The target is a LytTR family DNA-binding domain-containing protein from Eubacteriales.

Target sequence: MKVKVEINPLYSEVHAILKSNSMTQEIEDIKNILESYNHVLMGYSDDNMTLLQYNEIYRIYTENQKVFAVTNKGKYLLKERLYEIEIMLSRHQFIKVSRFEIINVMQIQELENLYSGNIKIIFKYGESTFVSRRFVSQIKKKLGI

Starting minibinder sequence: HMSKKQRKKHIKRALELVKHFSKEIEKTRKKGKSKKNKKTIKDLKEERSAPLDNLEIMAKEAQ

Modelled complex:
């Protein structure tokens, strides 16, 4: 891949143009990374579209082959698959806690030990989720513990 | 200490996750007895153990 940067005072905003002879997984992955720069996801509720700021999201999970983001204002359908969300959020303060769930590390209020290395996570909004020991090392690394 | 309302929310969340993982285990069993499927079931059971631990701990605290 070749990258060219063009600076012109007449440009009102940063634009990115991906040029290829076909749509490939490489192009889709790069597109998703660039879109994550704005720190937003598009959420859907009752046929409405809402821009969700990353810092508003507590967790993202799959249920019945659908992907949802949960915020203080409610639950929103995402059109991306969880794998795509993982790629978009990989450079941000989000971490996978199960096959079906990603959480916002910045929304964690408390970690509580359970049995056999499992942990309970309590969010600032008062709800909780649970992490099996196989994912706990990633969380500790992300928190610097 | 956790309020009665917060306690109910935590129990509800744990039950939802147990149900979800149990459903996924059943779906994987229906796909057949491959080595891949057996590993997936093992991983799902391990993930399900976390909300089950919490339900057990919270039940003991209620006594």
């Amino acid at each position: 891949m070749k990258v060219k940067v063009e600076i012109n005072p007449l440009y009102s905003e940063v634009h990115a143009i991906l040029k290829s002879n076909s749509m490939t997984q490489e192009i889709e992955d790069i597109k998703n990374i660039l879109e994550s720069y704005n720190h937003v996801l598009m959420g859907y509720s009752d046929d409405n579209m809402t821009l969700l700021q990353y810092n508003e999201i507590y967790r993202i999970y799959t249920e019945n082959q659908k992907v949802f983001a949960v915020t203080n204002k409610g639950k929103y359908l995402l059109k991306e698959r969880l794998y795509e969300i993982e790629i978009m959020l990989s450079r941000h303060q989000f971490i996978k806690v199960s096959r079906f769930e990603i959480i916002n590390v910045m929304q964690i209020q408390e970690l509580e030990n359970l049995y056999s290395g499992n942990i309970k996570i309590i969010f600032k909004y008062g709800e909780s989720t649970f992490v099996s020991r196989r994912f706990v090392s990633q969380i500790k690394k992300k928190l610097g513990i | 200490h956790m309020s009665k309302k917060q306690r109910k929310k935590h129990i509800k969340r744990a039950l939802e996750l147990v149900k979800h993982f149990s459903k996924e285990i059943e779906k994987t069993r229906k796909k057949g007895k491959s080595k891949k499927n057996k590993k997936t079931i093992k991983d799902l059971k391990e993930e399900r153990s976390a909300p089950l631990d919490n339900l057990e701990i919270m039940a003991k605290e209620a006594q």

Every structure and binding outcome described here is computed rather than measured.

The first mutant adds D43E and P51A to the starting binder, which serves as the template, and its predicted binding is weaker. On the binder's second helix, D43 forms salt bridges with target R99 and R134, while P51 rests against target F130. The longer E43 keeps only the R134 bridge, the smaller A51 has no steady partner, and the binder sits differently. Either substitution could be responsible.

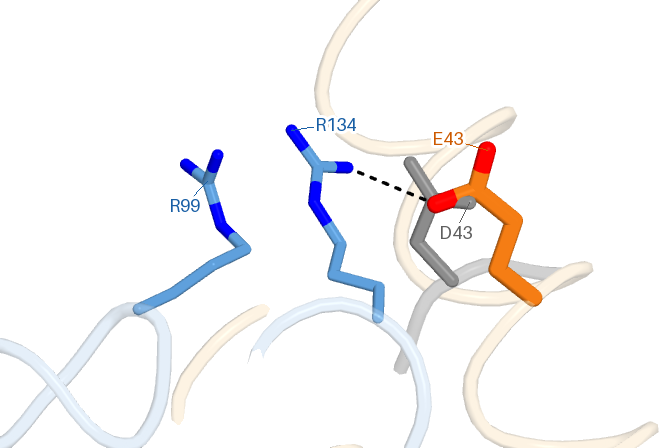
D43E is shown with the old side chain in gray, the new one in orange, and target R99 and R134 in blue. Each close-up shows one of several predicted models, with close polar atoms joined by dashes; the text counts only contacts that most of the models share.

The R13Q and E46D mutant also underperforms in silico. On the first helix, R13 pairs with target E101, whereas the neutral Q13 contacts target E112, L114 and Y115. Shortening E46 replaces its salt bridge to target R133 with a backbone hydrogen bond. Binder H10 also loses contacts with target K120 and S128, so the cost may extend beyond the substituted sites.

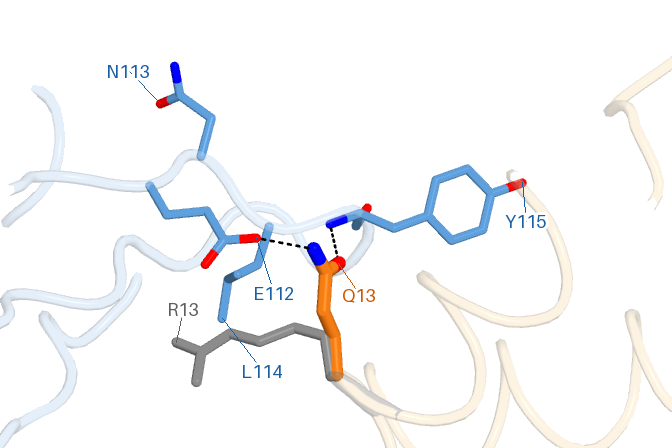
R13Q appears near target E112, L114 and Y115, with the old binder laid onto the new pose.

With A14K and E56D, the mutant is predicted to bind far worse. In the template, A14 lies against target F130 and E56 against target Y115. A long, charged lysine may not fit where alanine meets an aromatic ring, but the mutant has no reliable modelled placement to confirm this.

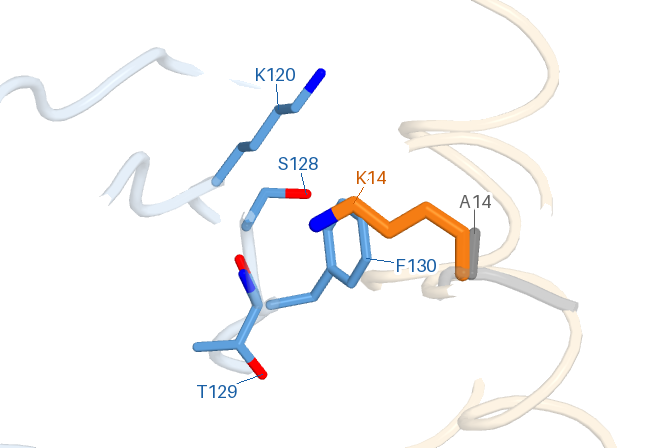
A14K is laid onto the template's pose beside target K120, S128 and F130.

T40S together with N54M makes predicted binding much weaker. T40 only grazes target R99, but N54 hydrogen-bonds to target K120 and touches F130. Methionine lacks the amide that suits such a bond, a plausible cost, although the mutant's own contacts are uncertain.

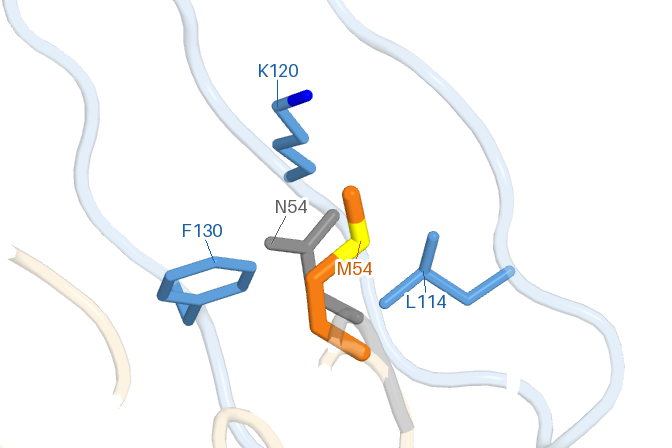
N54M is shown with target L114, K120 and F130.

The mutant carrying P51V and D53N is expected to be a far weaker binder. It alters both the proline against target F130 and an aspartate that hydrogen-bonds to target N118 and the backbone of Y115. Valine changes the shape of one contact and asparagine removes the charge from the other. No dependable complex emerges to show which matters more.

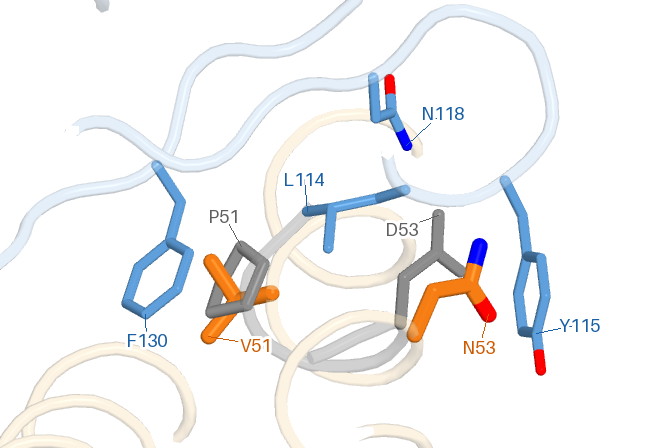
D53N and P51V are laid onto the template's pose near target L114, Y115, N118 and F130.

Combining D43V with A50E gives a mutant that underperforms greatly in silico. Valine cannot reproduce the salt bridges of D43, and glutamate brings bulk and charge to the spot where A50 nestles against target N118, F130 and V131. Both are likely liabilities, judging from the template, since the mutant cannot be placed with confidence.

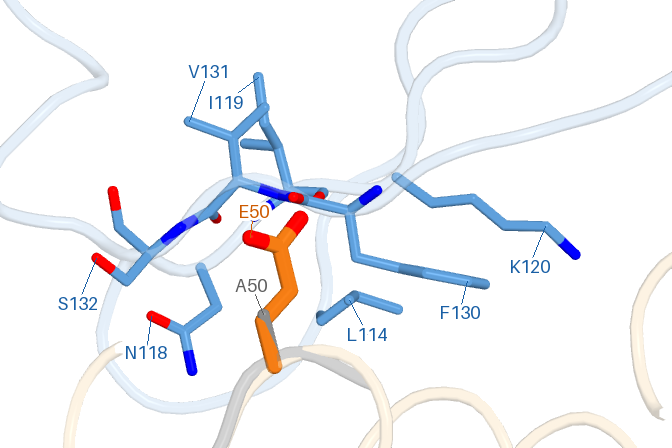
A50E is laid onto the template's pose among target N118, F130, V131 and S132.

Predicted binding is also far weaker with E47Q and K60S. K60 merely brushes target Y115, whereas E47 forms salt bridges with target R99 and R134 and a hydrogen bond to the R99 backbone. Losing a negative charge between these arginines is a reasonable explanation, though the new arrangement is unresolved.

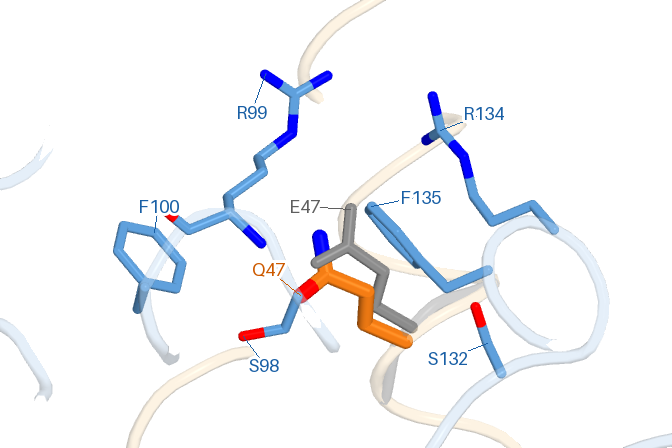
E47Q is laid onto the template's pose near target S98, R99, R134 and F135.

The mutant carrying K39D and N54Y is predicted to bind better. K39 holds a positive charge close to target R134, and D39 removes that likely repulsion without making a steady contact. Y54 preserves the hydrogen bond to target K120 and the packing against K120 and F130, and it also reaches L114. Nearby, binder E46 switches its salt bridge from target R133 to R134, E47 loses its bridge to target R99, and binder R13 gains contact with target F130. The credit cannot be divided, and both substitutions pass into the new template.

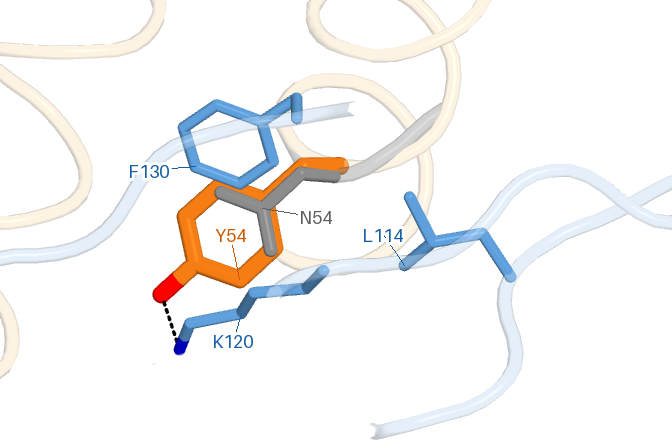
N54Y is shown beside target L114, K120 and F130.

On this template, D43E and Y54M yield much weaker predicted binding. The first lengthens the acid that pairs with target R99 and R134, and the second removes the ring and hydroxyl that engage target L114, K120 and F130. As with the earlier methionine at 54, no trustworthy pose results, which suggests that hydrophobic character alone is insufficient there.

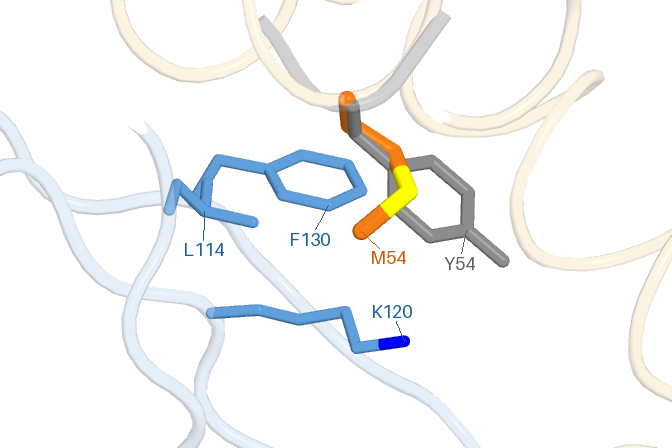
Y54M is shown against target L114, K120 and F130.

The A50R and E56M mutant is expected to be a much weaker binder. E56M changes a neighbor of target Y115, while A50R puts a very large side chain against target N118, F130 and V131. The new contacts are uncertain, but the outcome matches that seen with glutamate at 50, pointing to limited room for a long side chain of either charge.

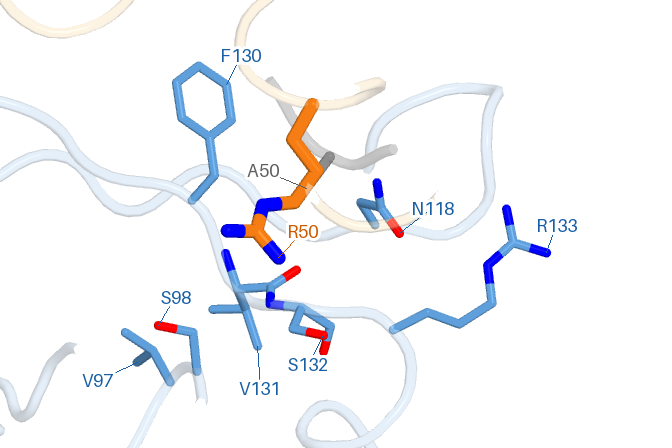
A50R appears among target S98, N118, F130, V131 and R133.

With E24D and I57V, the mutant underperforms by a wide margin in silico. D24 stays against target F100 and gains a salt bridge to R99, but binder D43 loses its own bridge to that arginine. V57 still touches target Y115 but no longer reaches L114. Competition for the arginine and reduced hydrophobic contact may both contribute.

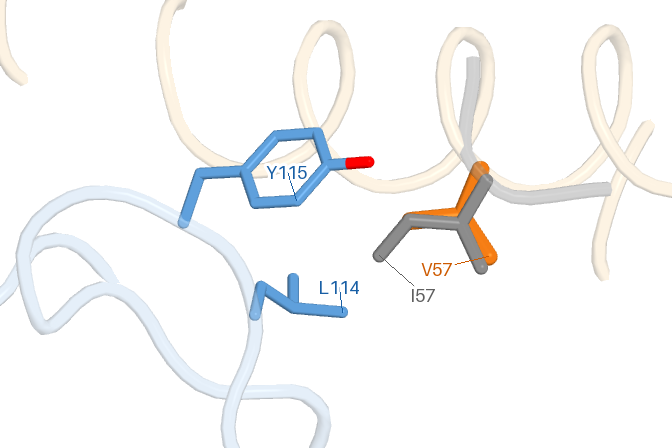
I57V is shown with target L114 and Y115.

Pairing E46D with S49F makes predicted binding far weaker. In the template, E46 forms a salt bridge with target R134 and S49 hydrogen-bonds to target N118. Phenylalanine cannot make the serine's bond and needs much more space, although without a reliable pose any crowding remains an inference.

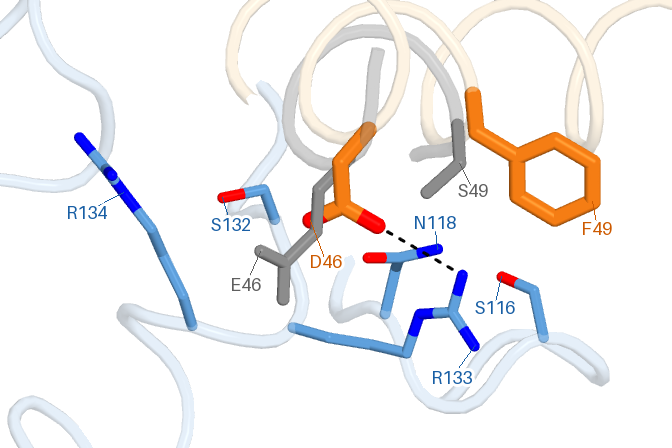
E46D and S49F appear near target N118, S132, R133 and R134.

Pairing D43E with E46D gives a mutant that outperforms the template in silico. E43 keeps the salt bridge to target R99 and still touches R134, though it no longer bridges to it. D46 retains the R134 bridge made by E46, adds one to target R133 and hydrogen-bonds to S132. The acids appear to be better distributed over this basic patch, and both are carried forward in the template. Each occurred earlier in mutants with weaker predicted binding, which shows how little a paired change proves about either member.

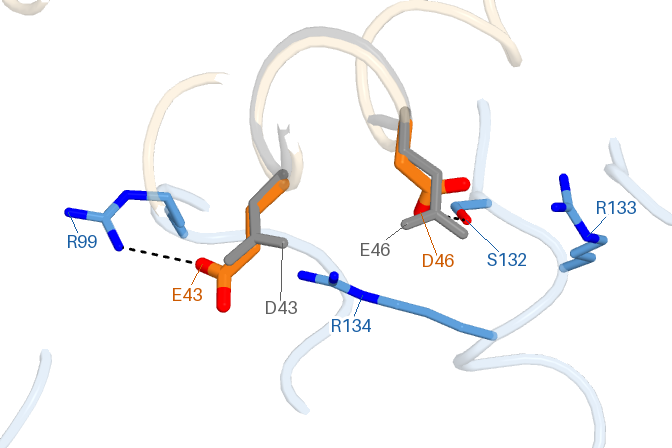
E46D and D43E are shown with target R99, S132, R133 and R134.

The H10Q and T40D mutant is predicted to bind far worse than this template. D40 adds a salt bridge to target R99, and Q10 hydrogen-bonds to target K120 and S128. However, the histidine's packing against target I122 and its bond to the G126 backbone disappear, as does the bond from binder Y54 to target K120. The histidine ring may help organize this part of the interface.

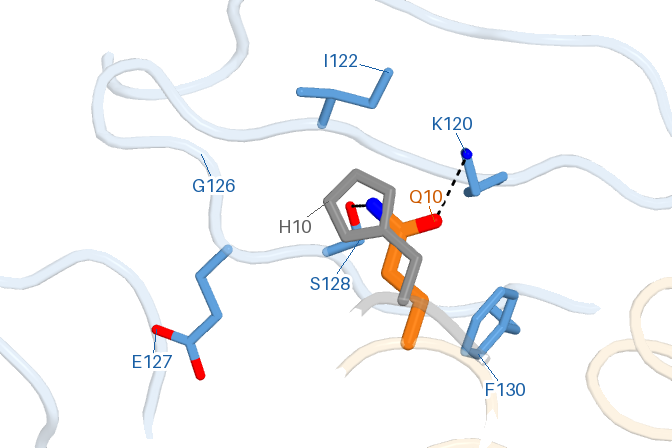
H10Q is shown among target K120, I122, G126 and S128.

For K9R with R13Q, predicted binding is weaker. R9 turns a glancing contact with target E127 into a salt bridge. Q13 removes a positive charge near target R59 and hydrogen-bonds to S128, but gives up the arginine's packing against target F130. That loss may outweigh the polar gains, though the contacts do not clearly explain the result.

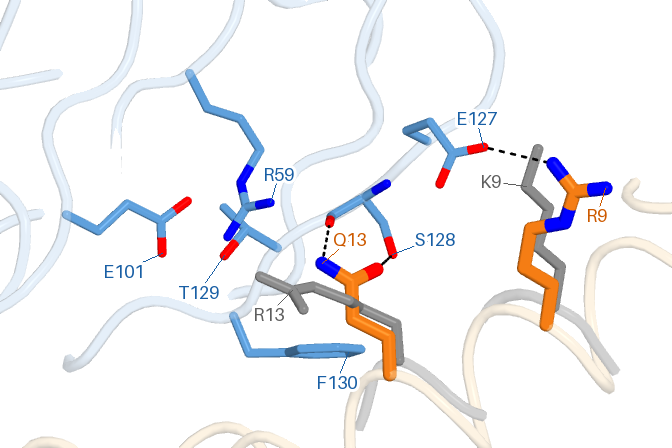
R13Q and K9R appear with target R59, E127, S128 and F130.

Introducing R13Q alongside P51A produces what is expected to be a far weaker binder. Both original residues lie against target F130, and neither replacement does. The binder adopts another pose, with Q13 hydrogen-bonded to target E112, suggesting that the residues around F130 help fix its orientation.

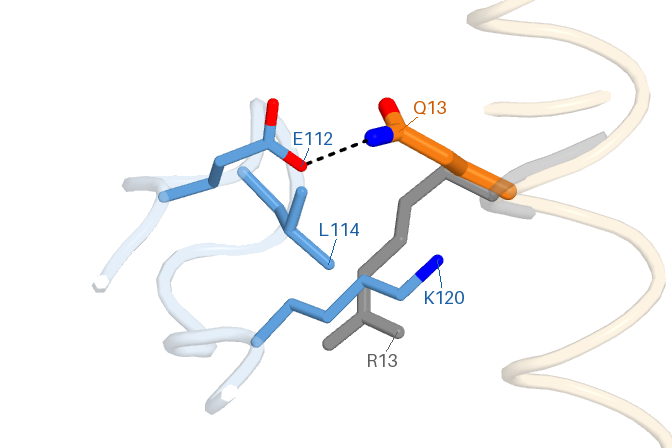
R13Q appears near target E112, L114 and K120, with the old binder laid onto the new pose.

The K9R and P51A mutant underperforms heavily in silico. Again A51 loses the proline's contact with target F130 and the pose changes. R9 now pairs with target E112, whereas K9 skimmed E127. A new salt bridge in a displaced complex seems to be poor compensation.

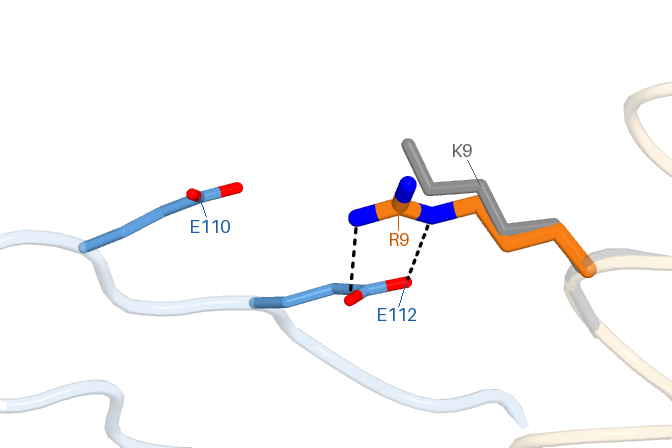
K9R appears near target E110 and E112, with the old binder laid onto the new pose.

With H10Q and P51A, predicted binding is much weaker. The mutant lacks both the histidine that meets target K120, I122 and S128 and the proline that meets target F130. Its position on the target is unresolved, consistent with disturbing a support on each helix at once.

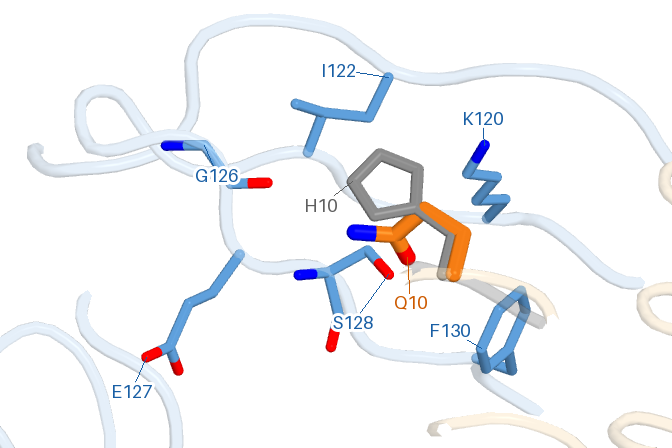
H10Q is laid onto the template's pose near target K120, I122, G126 and S128.

The T40D and E47L mutant is predicted to bind worse. L47 still touches target S98 but cannot make the glutamate's salt bridge to R134 or its hydrogen bond to the R99 backbone. D40 scarcely reaches target R99, which T40 lay against, and binder L44 loses contact with it too. As with glutamine at 47, the missing carboxylate is a likely cause.

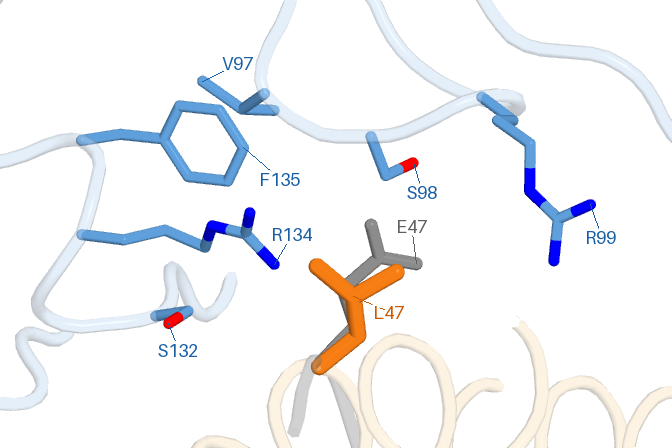
E47L is shown among target S98, R99, R134 and F135.

The best design overall carries K39D, D43E, E46D and N54Y, and its predicted binding is far stronger than that of the starting binder.

Final sequence: HMSKKQRKKHIKRALELVKHFSKEIEKTRKKGKSKKNKDTIKELKDERSAPLDYLEIMAKEAQ

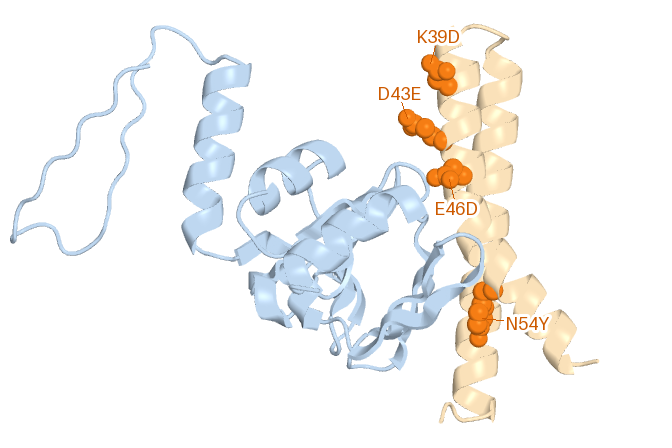
The final complex is shown with the target in pale blue, the binder in pale orange, and the side chains that differ from the start as orange spheres.

The predictions favor a binder that meets the target's R99, R133 and R134 with well-placed acids. Glutamate at binder position 43, aspartate at 46 and glutamate at 47 make the best combination seen, accompanied by aspartate in place of lysine at 39. Placement seems to matter as much as charge, since mutants that gain bridges to target R99 from binder position 24 or 40 still underperform in silico.

Around target F130, the predictions favor close packing from binder R13, L17 and P51, small alanines at 14 and 50, and a tyrosine at 54 that both touches target L114 and hydrogen-bonds to K120. In the best model, binder H10 also engages target K120, the polar S49 and D53 bond to target N118, and I57 spans target L114 and Y115. Binder H20, F21, E24 and L44 cover target F100.

Because every substitution was tested with a partner, the cautions are inferences. The predictions argue against long, charged side chains at binder positions 14 and 50, a bulky ring at 49, methionine at 54, a neutral residue at 47, a shorter one at 57, and the replacements tried for H10, R13 and P51. Above all, they disfavor trading the packing around target F130 for an extra polar contact.